# Fitting a minibinder to a greasy helix

A hydrophobic helix offers a binder plenty of surface to bury, but few polar groups to fix its orientation. That is the problem posed by this invasion-associated locus B family protein from Hyphomicrobiales, whose N-terminal helix is rich in aliphatic and aromatic side chains.

Target sequence: MSHIDRYIIAFFVFLFVMSTAYADNHDNKPSWDKICETKDVNTICQISFGQNMDYGDQTVWYSRVGVVELNGEQKKLFIHAPLGVKIQSGVLYQIDDNQTNSMPYNACYNVQGCQGLLEIDDTVIQQLKDGNVIKMRFISVNGKAIDASVSLMGFTKAYNK

The starting design is a helical minibinder of 82 residues: SEEIEELRVKFKEAVKKVKSKKARKVAKLIAELLIVAIEGDDEEDEKEIKRLKSEIRKDMKKLTNKEKNQVVSFAFTAMQLV

Backbone model:
């Protein structure tokens, strides 16, 4: 097993540990939240599953899955994978028992890894609102499948915030 | 294998740096989860992963916020060691 495959596995174990450590702390538990930023005439909102993390004198929202909206109109689903994924495989996602869908990678960043990004419509938004879990599958460069899941509890509340 | 045994040694060294005994217990479970996830490929290994995740969830609930931070710091360190 390559070092890249081990890192991908360890990354998802780390995410699991994060979710269990902060599930009960209201201020620090992972949750769905909406964060918007207006720059010039554009408002970009992110509705994502994450938590605030303290790094020295900064607090940063750490999230790997969510929806981005530009001016309340264009909606895109994003999923961040770690480095070492097979680009041609994309990211597979499934909301509950709905159809499994493929998401292409948009870009890979040096430290953050590869971002899956897909334009979605209100049908997918409704699936997220009605659903209980979003499942994700990444394929490593060595062909190994890596699975993750995120609870959708709180998505509707965050989305309508 | 020799690579996995080197990793076990690295994890044991990192576990010793965790200050709280309760946090160290959870750190040991996380180290074992990492080893099983890296080596495992069959149904028995999947069952062991589920068991370890369940134990980690249970024992994490017993920790203070300070101890939870120690466990998270360990998990980040362990990710860097693989």
């Amino acid at each position: 097993m390559s070092h890249i495959d081990r890192y991908i596995i360890a990354f998802f174990v780390f995410l699991f540990v994060m979710s269990t450590a902060y599930a009960d702390n209201h201020d620090n538990k992972p949750s769905w939240d909406k964060i918007c930023e207006t720059k010039d005439v554009n408002t970009i909102c992110q509705i994502s599953f994450g938590q605030n993390m303290d790094y020295g004198d900064q607090t940063v929202w750490y999230s790997r899955v969510g929806v981005v909206e530009l001016n309340g109109e264009q909606k895109k689903l994003f999923i961040h994978a770690p480095l070492g994924v097979k680009i041609q495989s994309g990211v597979l996602y499934q909301i509950d028992d709905n159809q499994t869908n493929s998401m292409p990678y948009n870009a890979c960043y040096n430290v953050q890894g590869c971002q899956g990004l897909l334009e979605i419509d209100d049908t997918v938004i409704q699936q997220l609102k009605d659903g209980n879990v979003i499942k994700m599958r990444f394929i490593s460069v060595n062909g190994k499948a890596i699975d993750a899941s995120v609870s959708l509890m709180g998505f509707t509340k965050a989305y309508n915030k | 294998s020799e690579e996995i045994e080197e990793l076990r040694v690295k994890f044991k060294e990192a576990v010793k740096k965790v200050k709280s005994k309760k946090a160290r217990k959870v750190a040991k479970l996380i180290a074992e989860l990492l080893i099983v996830a890296i080596e495992g490929d069959d149904e028995e290994d999947e069952k062991e992963i589920k068991r370890l995740k369940s134990e980690i969830r249970k024992d994490m609930k017993k920790l203070t916020n300070k101890e939870k931070n120690q466990v998270v710091s360990f998990a980040f360190t362990a990710m860097q060691l693989v």

Each candidate is made from the working design, the best so far, and compared with it. All structures and outcomes here are a model's predictions, plausible but untested by experiment.

## I38V and V71D

Problem: Are I38V and V71D together a help, a hindrance, or neither for binding?

Solution: A large predicted hindrance. Binder I38, on helix 2, rests against target R6 and I9, while binder V71, on helix 4, grazes target V17. The candidate cannot be placed reliably on the target. Trimming a hydrophobic contact or putting a charge beside a valine could each be costly, and both mutations are dropped.

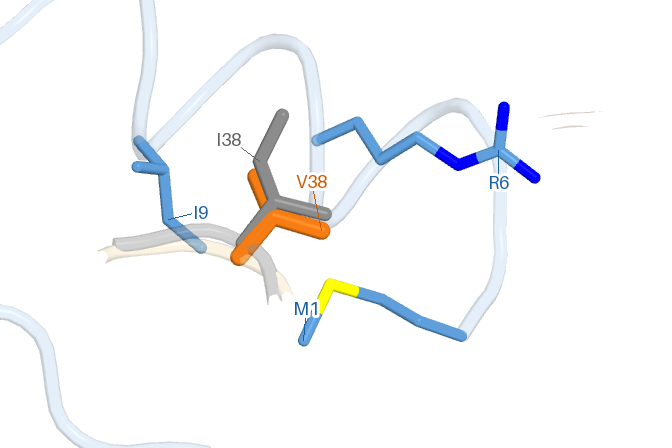
I38V overlaid on the earlier pose near target M1, R6 and I9, with the old side chain gray, the new one orange and target residues blue. In every panel, a dashed line is a polar contact in that particular model; the text follows the consensus of the predictions, so the two can differ.

## A37L and N69D

Problem: Will A37L and N69D let the binder engage the target more strongly?

Solution: Yes, far more strongly, the model predicts. Binder A37 hardly reaches target I9, whereas the longer leucine packs against it. On helix 4, N69D trades a hydrogen bond to target Y22 for one to target H26, which binder N65 and K68 now contact too. Some contacts with target F16, M18 and A21 are lost. Either mutation could drive the gain, and both enter the working design.

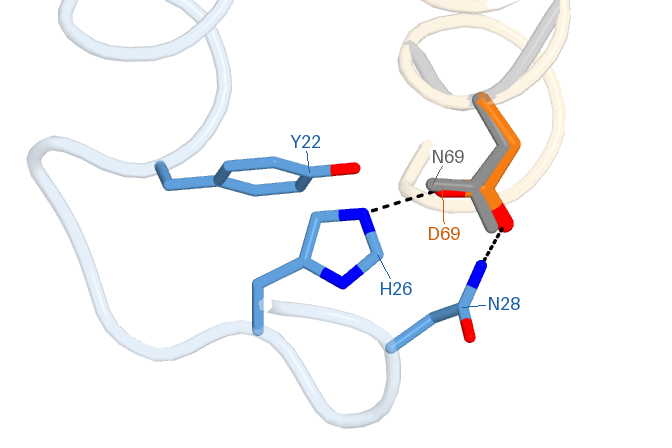
N69D near target Y22, H26 and N28, with the old binder overlaid on the new pose.

## F76N

Problem: Does F76N favor or disfavor binding?

Solution: It is predicted to disfavor binding heavily. In the working design, binder F76 reaches from helix 4 into a cluster of target residues: F14, M53, Y55, Y62 and V111. Asparagine keeps only F14, probably because a small polar amide cannot span the space a phenyl ring fills. F76 stays.

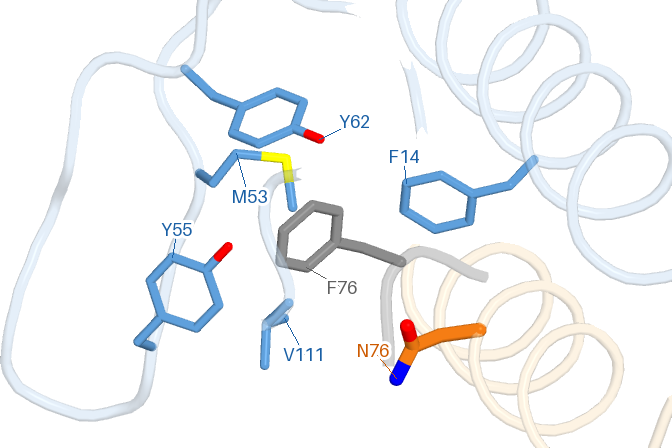
F76N among target F14, M53, Y55, Y62 and V111.

## F76I

Problem: Is the F76I candidate likely to gain or lose affinity?

Solution: It is expected to lose a great deal. Isoleucine is hydrophobic, yet it too retains only target F14 from the cluster. Greasiness alone seems insufficient without the ring's reach and flat shape, and the mutation is set aside.

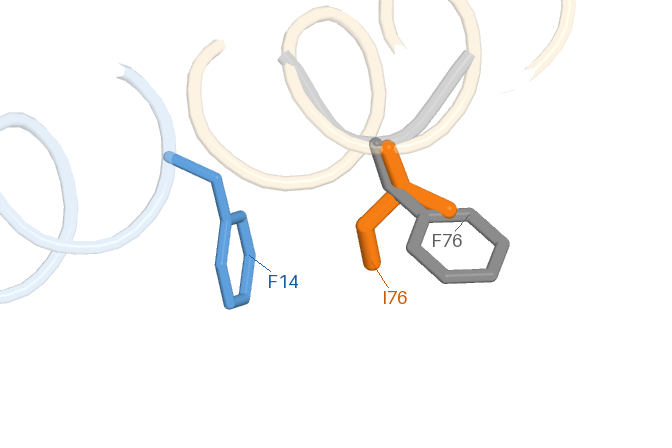
F76I beside target F14, with the old binder overlaid on the new pose.

## E3D and F76Y

Problem: What is the verdict on E3D with F76Y: help, hindrance, or neither?

Solution: A hindrance to predicted binding. The shorter acid at binder position 3 preserves the salt bridge to target R6, but tyrosine at 76 contacts only target F14. Its hydroxyl may suit the cluster poorly, though this pairing cannot isolate the cause. Neither mutation is kept.

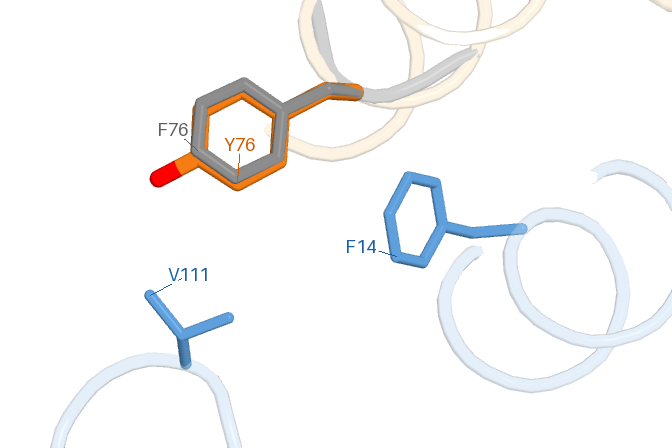
F76Y near target F14 and V111, with the old binder overlaid on the new pose.

## V72I and A75M

Problem: Will V72I and A75M give the binder a stronger hold?

Solution: No, the computed hold is much weaker. Binder V72 sits against target Y22, and binder A75 against target F14 and V17. With both enlarged, the model finds no convincing bound arrangement. Crowding between the helices is a plausible cause, and the smaller residues stay.

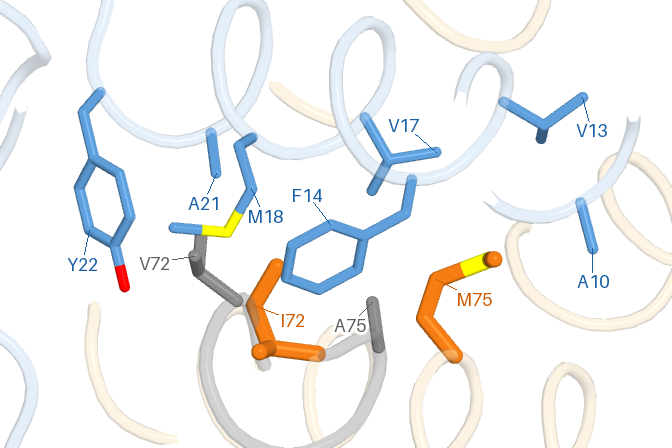
V72I and A75M with target residues including F14, V17, M18 and Y22.

## T77V

Problem: Is T77V favorable or unfavorable for binding?

Solution: Highly favorable, by prediction. Binder T77 only brushes target Y55. Valine swaps the hydroxyl for a methyl and settles against that ring, while binder F76 adds a contact with target V60. A nonpolar surface of similar size probably suits the aromatic neighbor better. Although binder E3 loses its salt bridge to target R6, T77V joins the working design.

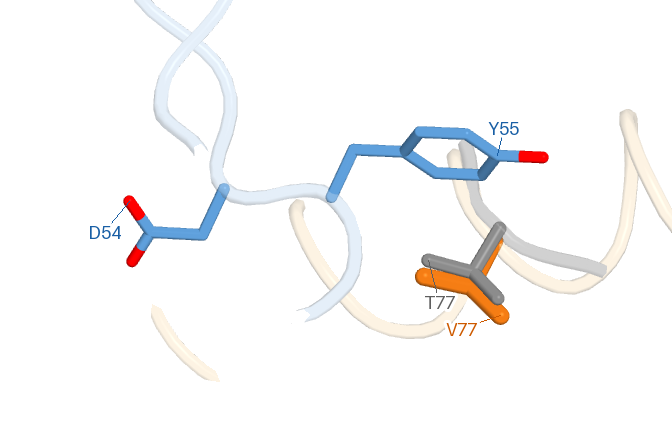
T77V beside target D54 and Y55.

## F76Y

Problem: Should F76Y on its own gain or lose affinity?

Solution: A large loss is predicted. Binder Y76 keeps target F14, M53 and Y62 but gives up Y55, V60 and V111, and new contacts elsewhere do not compensate. The only chemical difference is a hydroxyl, which probably lacks room or is costly to bury here. Phenylalanine remains.

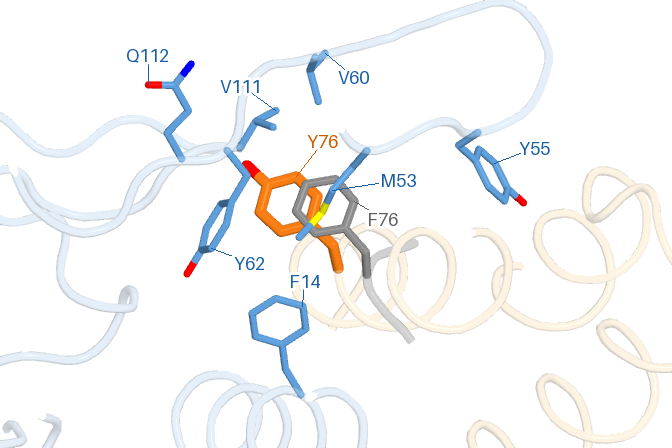
F76Y among target F14, M53, Y55, V60, Y62 and V111.

## I38Y

Problem: Would you call I38Y a help, a hindrance, or neither?

Solution: A hindrance, in the model. Tyrosine at binder position 38 keeps the packing with target R6 and I9, reaches target M1, and hydrogen-bonds to the R6 backbone. These added contacts do not explain the poorer result. The working design keeps isoleucine.

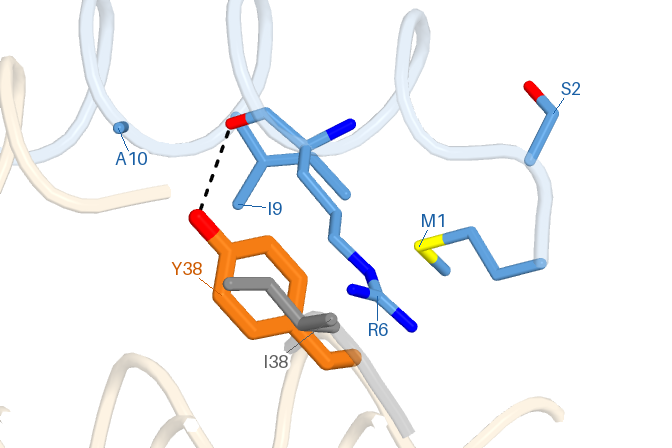
I38Y near target M1, R6 and I9.

## I38M

Problem: Will I38M make the binder engage more strongly?

Solution: No, about as strongly, according to the prediction. Methionine covers target R6 and I9 as isoleucine does, and binder L7 gains a contact with R6. A flexible aliphatic chain of similar size apparently does the same job, so I38 stays.

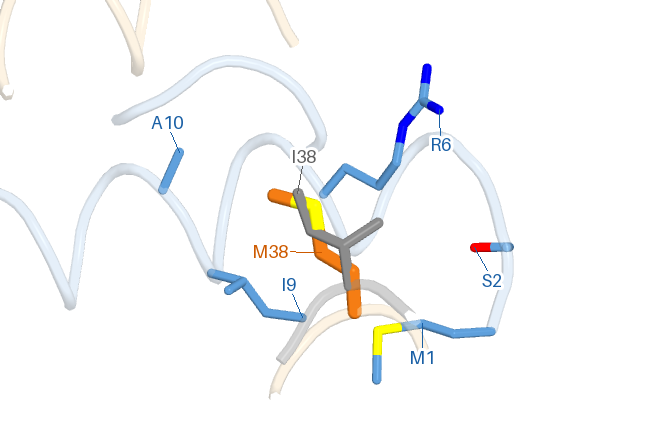
I38M near target R6, I9 and A10.

## R57I and M60K

Problem: Do R57I and M60K favor or disfavor binding?

Solution: They strongly disfavor modelled binding. On binder helix 3, I57 keeps arginine's contact with target F16 and adds T20. Binder K60 lies against target T20 and A21, as methionine does, and adds hydrogen bonds to target T20 and the V17 backbone. Those bonds may not repay the cost of stripping water from a charged amine. The pair is rejected.

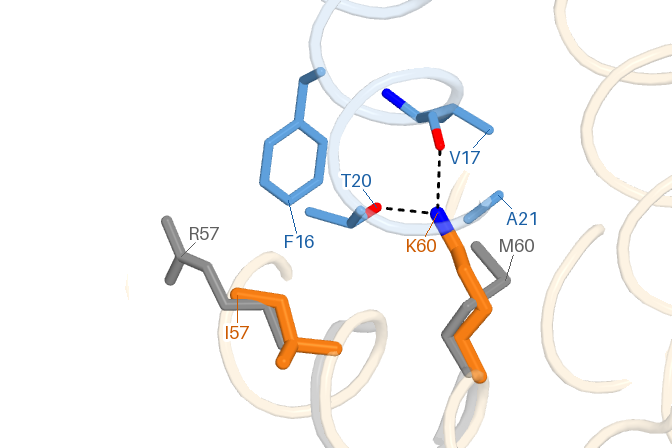
M60K and R57I along target F16, V17, T20 and A21.

## V71K

Problem: Is affinity likely to rise or fall with V71K?

Solution: It is expected to fall. Valine and lysine alike only skim target V17, but binder F76 loses target V60 in this candidate. The local contacts explain little, although a charge may be unwelcome so near the hydrophobic helix. V71 is retained.

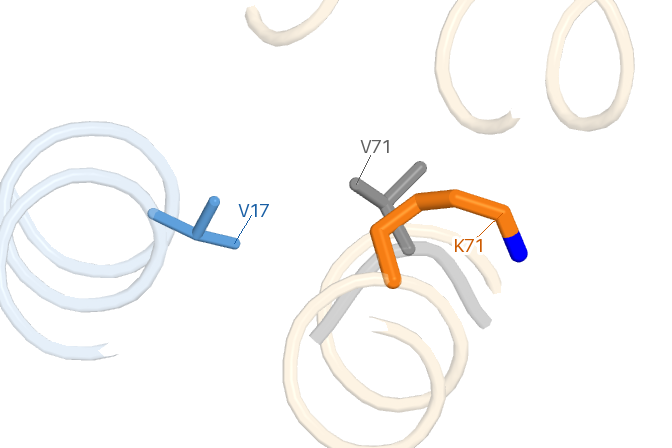
V71K beside target V17.

## M79G

Problem: Does M79G help binding, hinder it, or neither?

Solution: It hinders predicted binding. Binder M79 covers target A10, F11 and F14, whereas glycine makes only glancing contact with target Y7 and A10. Binder A75 also loses target F14. Removing the side chain probably leaves a gap, and glycine may loosen helix 4. Methionine stays.

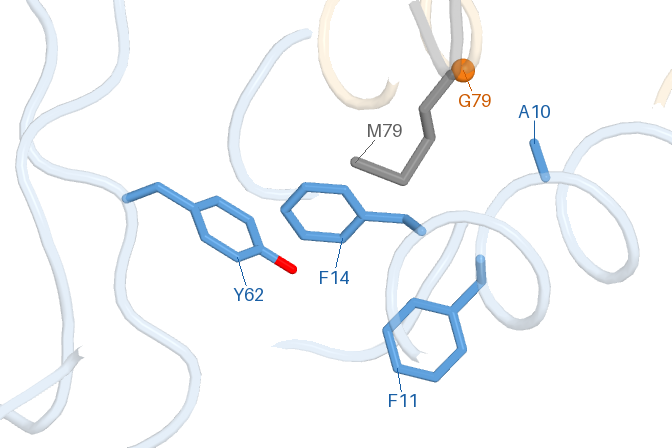
M79G near target A10, F11, F14 and Y62.

## V72K and V82L

Problem: Will V72K and V82L tighten the binder's grip?

Solution: No, the predicted grip is far weaker. Binder V72 nestles against target Y22 and M53, and the binder's terminal V82 against target R6, Y7 and A10. The candidate has no trustworthy docked structure. Lysine in a hydrophobic space is a reasonable suspect, but the bulkier leucine may contribute. Neither is carried forward.

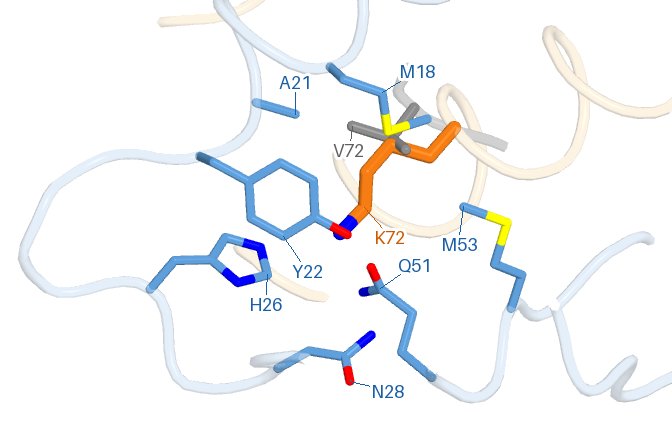
V72K among target residues including M18, Y22, H26 and M53.

## K68L

Problem: Does K68L work for or against binding?

Solution: Against it, the model suggests. Leucine touches target A21 and H26 just as lysine does, while binder F76 loses target V60. The contacts offer no clear cause, though lysine may better suit this more polar end of the site. K68 remains.

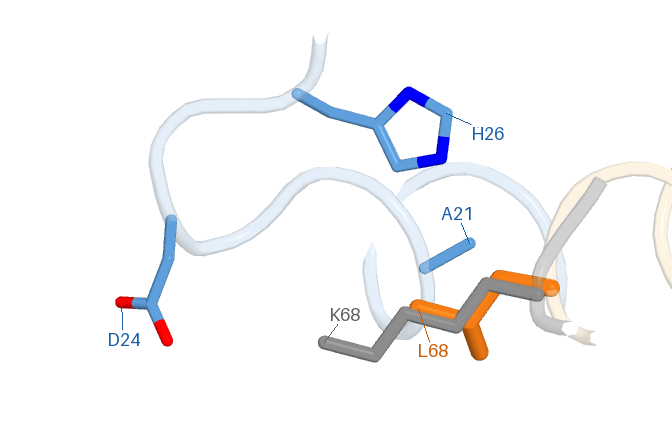
K68L near target A21, D24 and H26.

## S73N

Problem: Is the S73N candidate likely to gain or lose affinity?

Solution: A gain is expected. Binder S73 scarcely meets target M53 and D54. Asparagine lies against D54 and hydrogen-bonds to its backbone, probably because the amide reaches farther than serine's hydroxyl. Binder R57 and V72 also pick up target T20 and M18, respectively. S73N enters the working design.

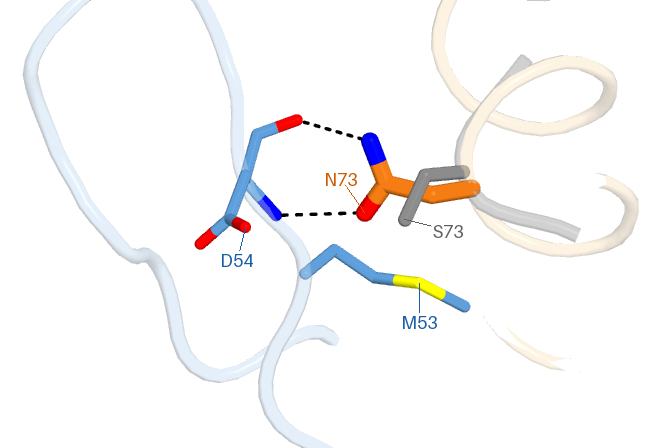
S73N beside target M53 and D54.

## R57I

Problem: Is R57I alone a help, a hindrance, or neither?

Solution: Neither, really, for predicted binding. Both side chains rest on target F16 and T20, suggesting that arginine contributes through its carbon chain more than its charge. This also points to M60K as the likelier liability in the earlier pair. R57 is kept.

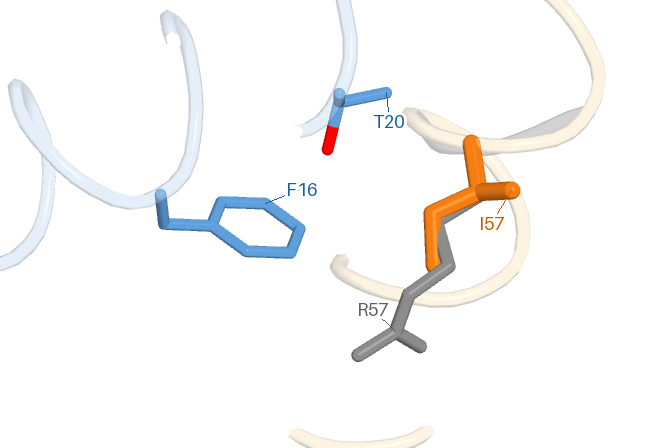
R57I beside target F16 and T20.

## The design with A37L, N69D, S73N and T77V

The best design overall carries these four mutations. It is predicted to bind far better than the start, and its interface is modelled with confidence.

Final sequence: SEEIEELRVKFKEAVKKVKSKKARKVAKLIAELLIVLIEGDDEEDEKEIKRLKSEIRKDMKKLTNKEKDQVVNFAFVAMQLV

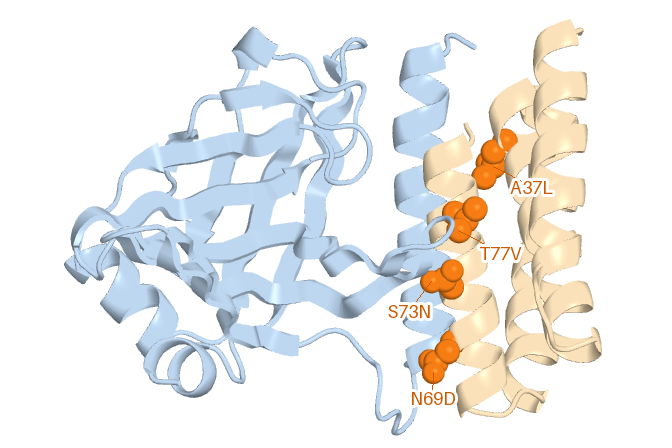
The final complex, with the target pale blue, the binder pale orange and the side chains changed by A37L, N69D, S73N and T77V as orange spheres.

## What this target wants

The predictions favor phenylalanine at binder position 76, bridging F14 on the target's helix and the target patch of M53, Y55, V60, Y62 and V111. Asparagine, isoleucine and even tyrosine fall well short. Nearby, they favor valine at binder position 77 against target Y55, and a substantial nonpolar side chain such as methionine at binder position 79.

Along the target's helix, the preferred binder surface is nonpolar and closely fitted: isoleucine or methionine at 38, methionine at 60, and the compact V72 and A75. Position 57 accepts arginine or isoleucine. Polar groups fare well where they have a partner off that helix, as binder N73 does in the target's D54 backbone. Binder D69 against target H26 and binder L37 against target I9 are supported only as a pair.

The predictions discourage tyrosine at binder position 38, leucine at 68, lysine at 71 and glycine at 79. Paired mutations also cast doubt on lysine at 60 or 72, and on enlarging 72 and 75 together. On this surface, matching shape and polarity appears to matter more than adding contacts.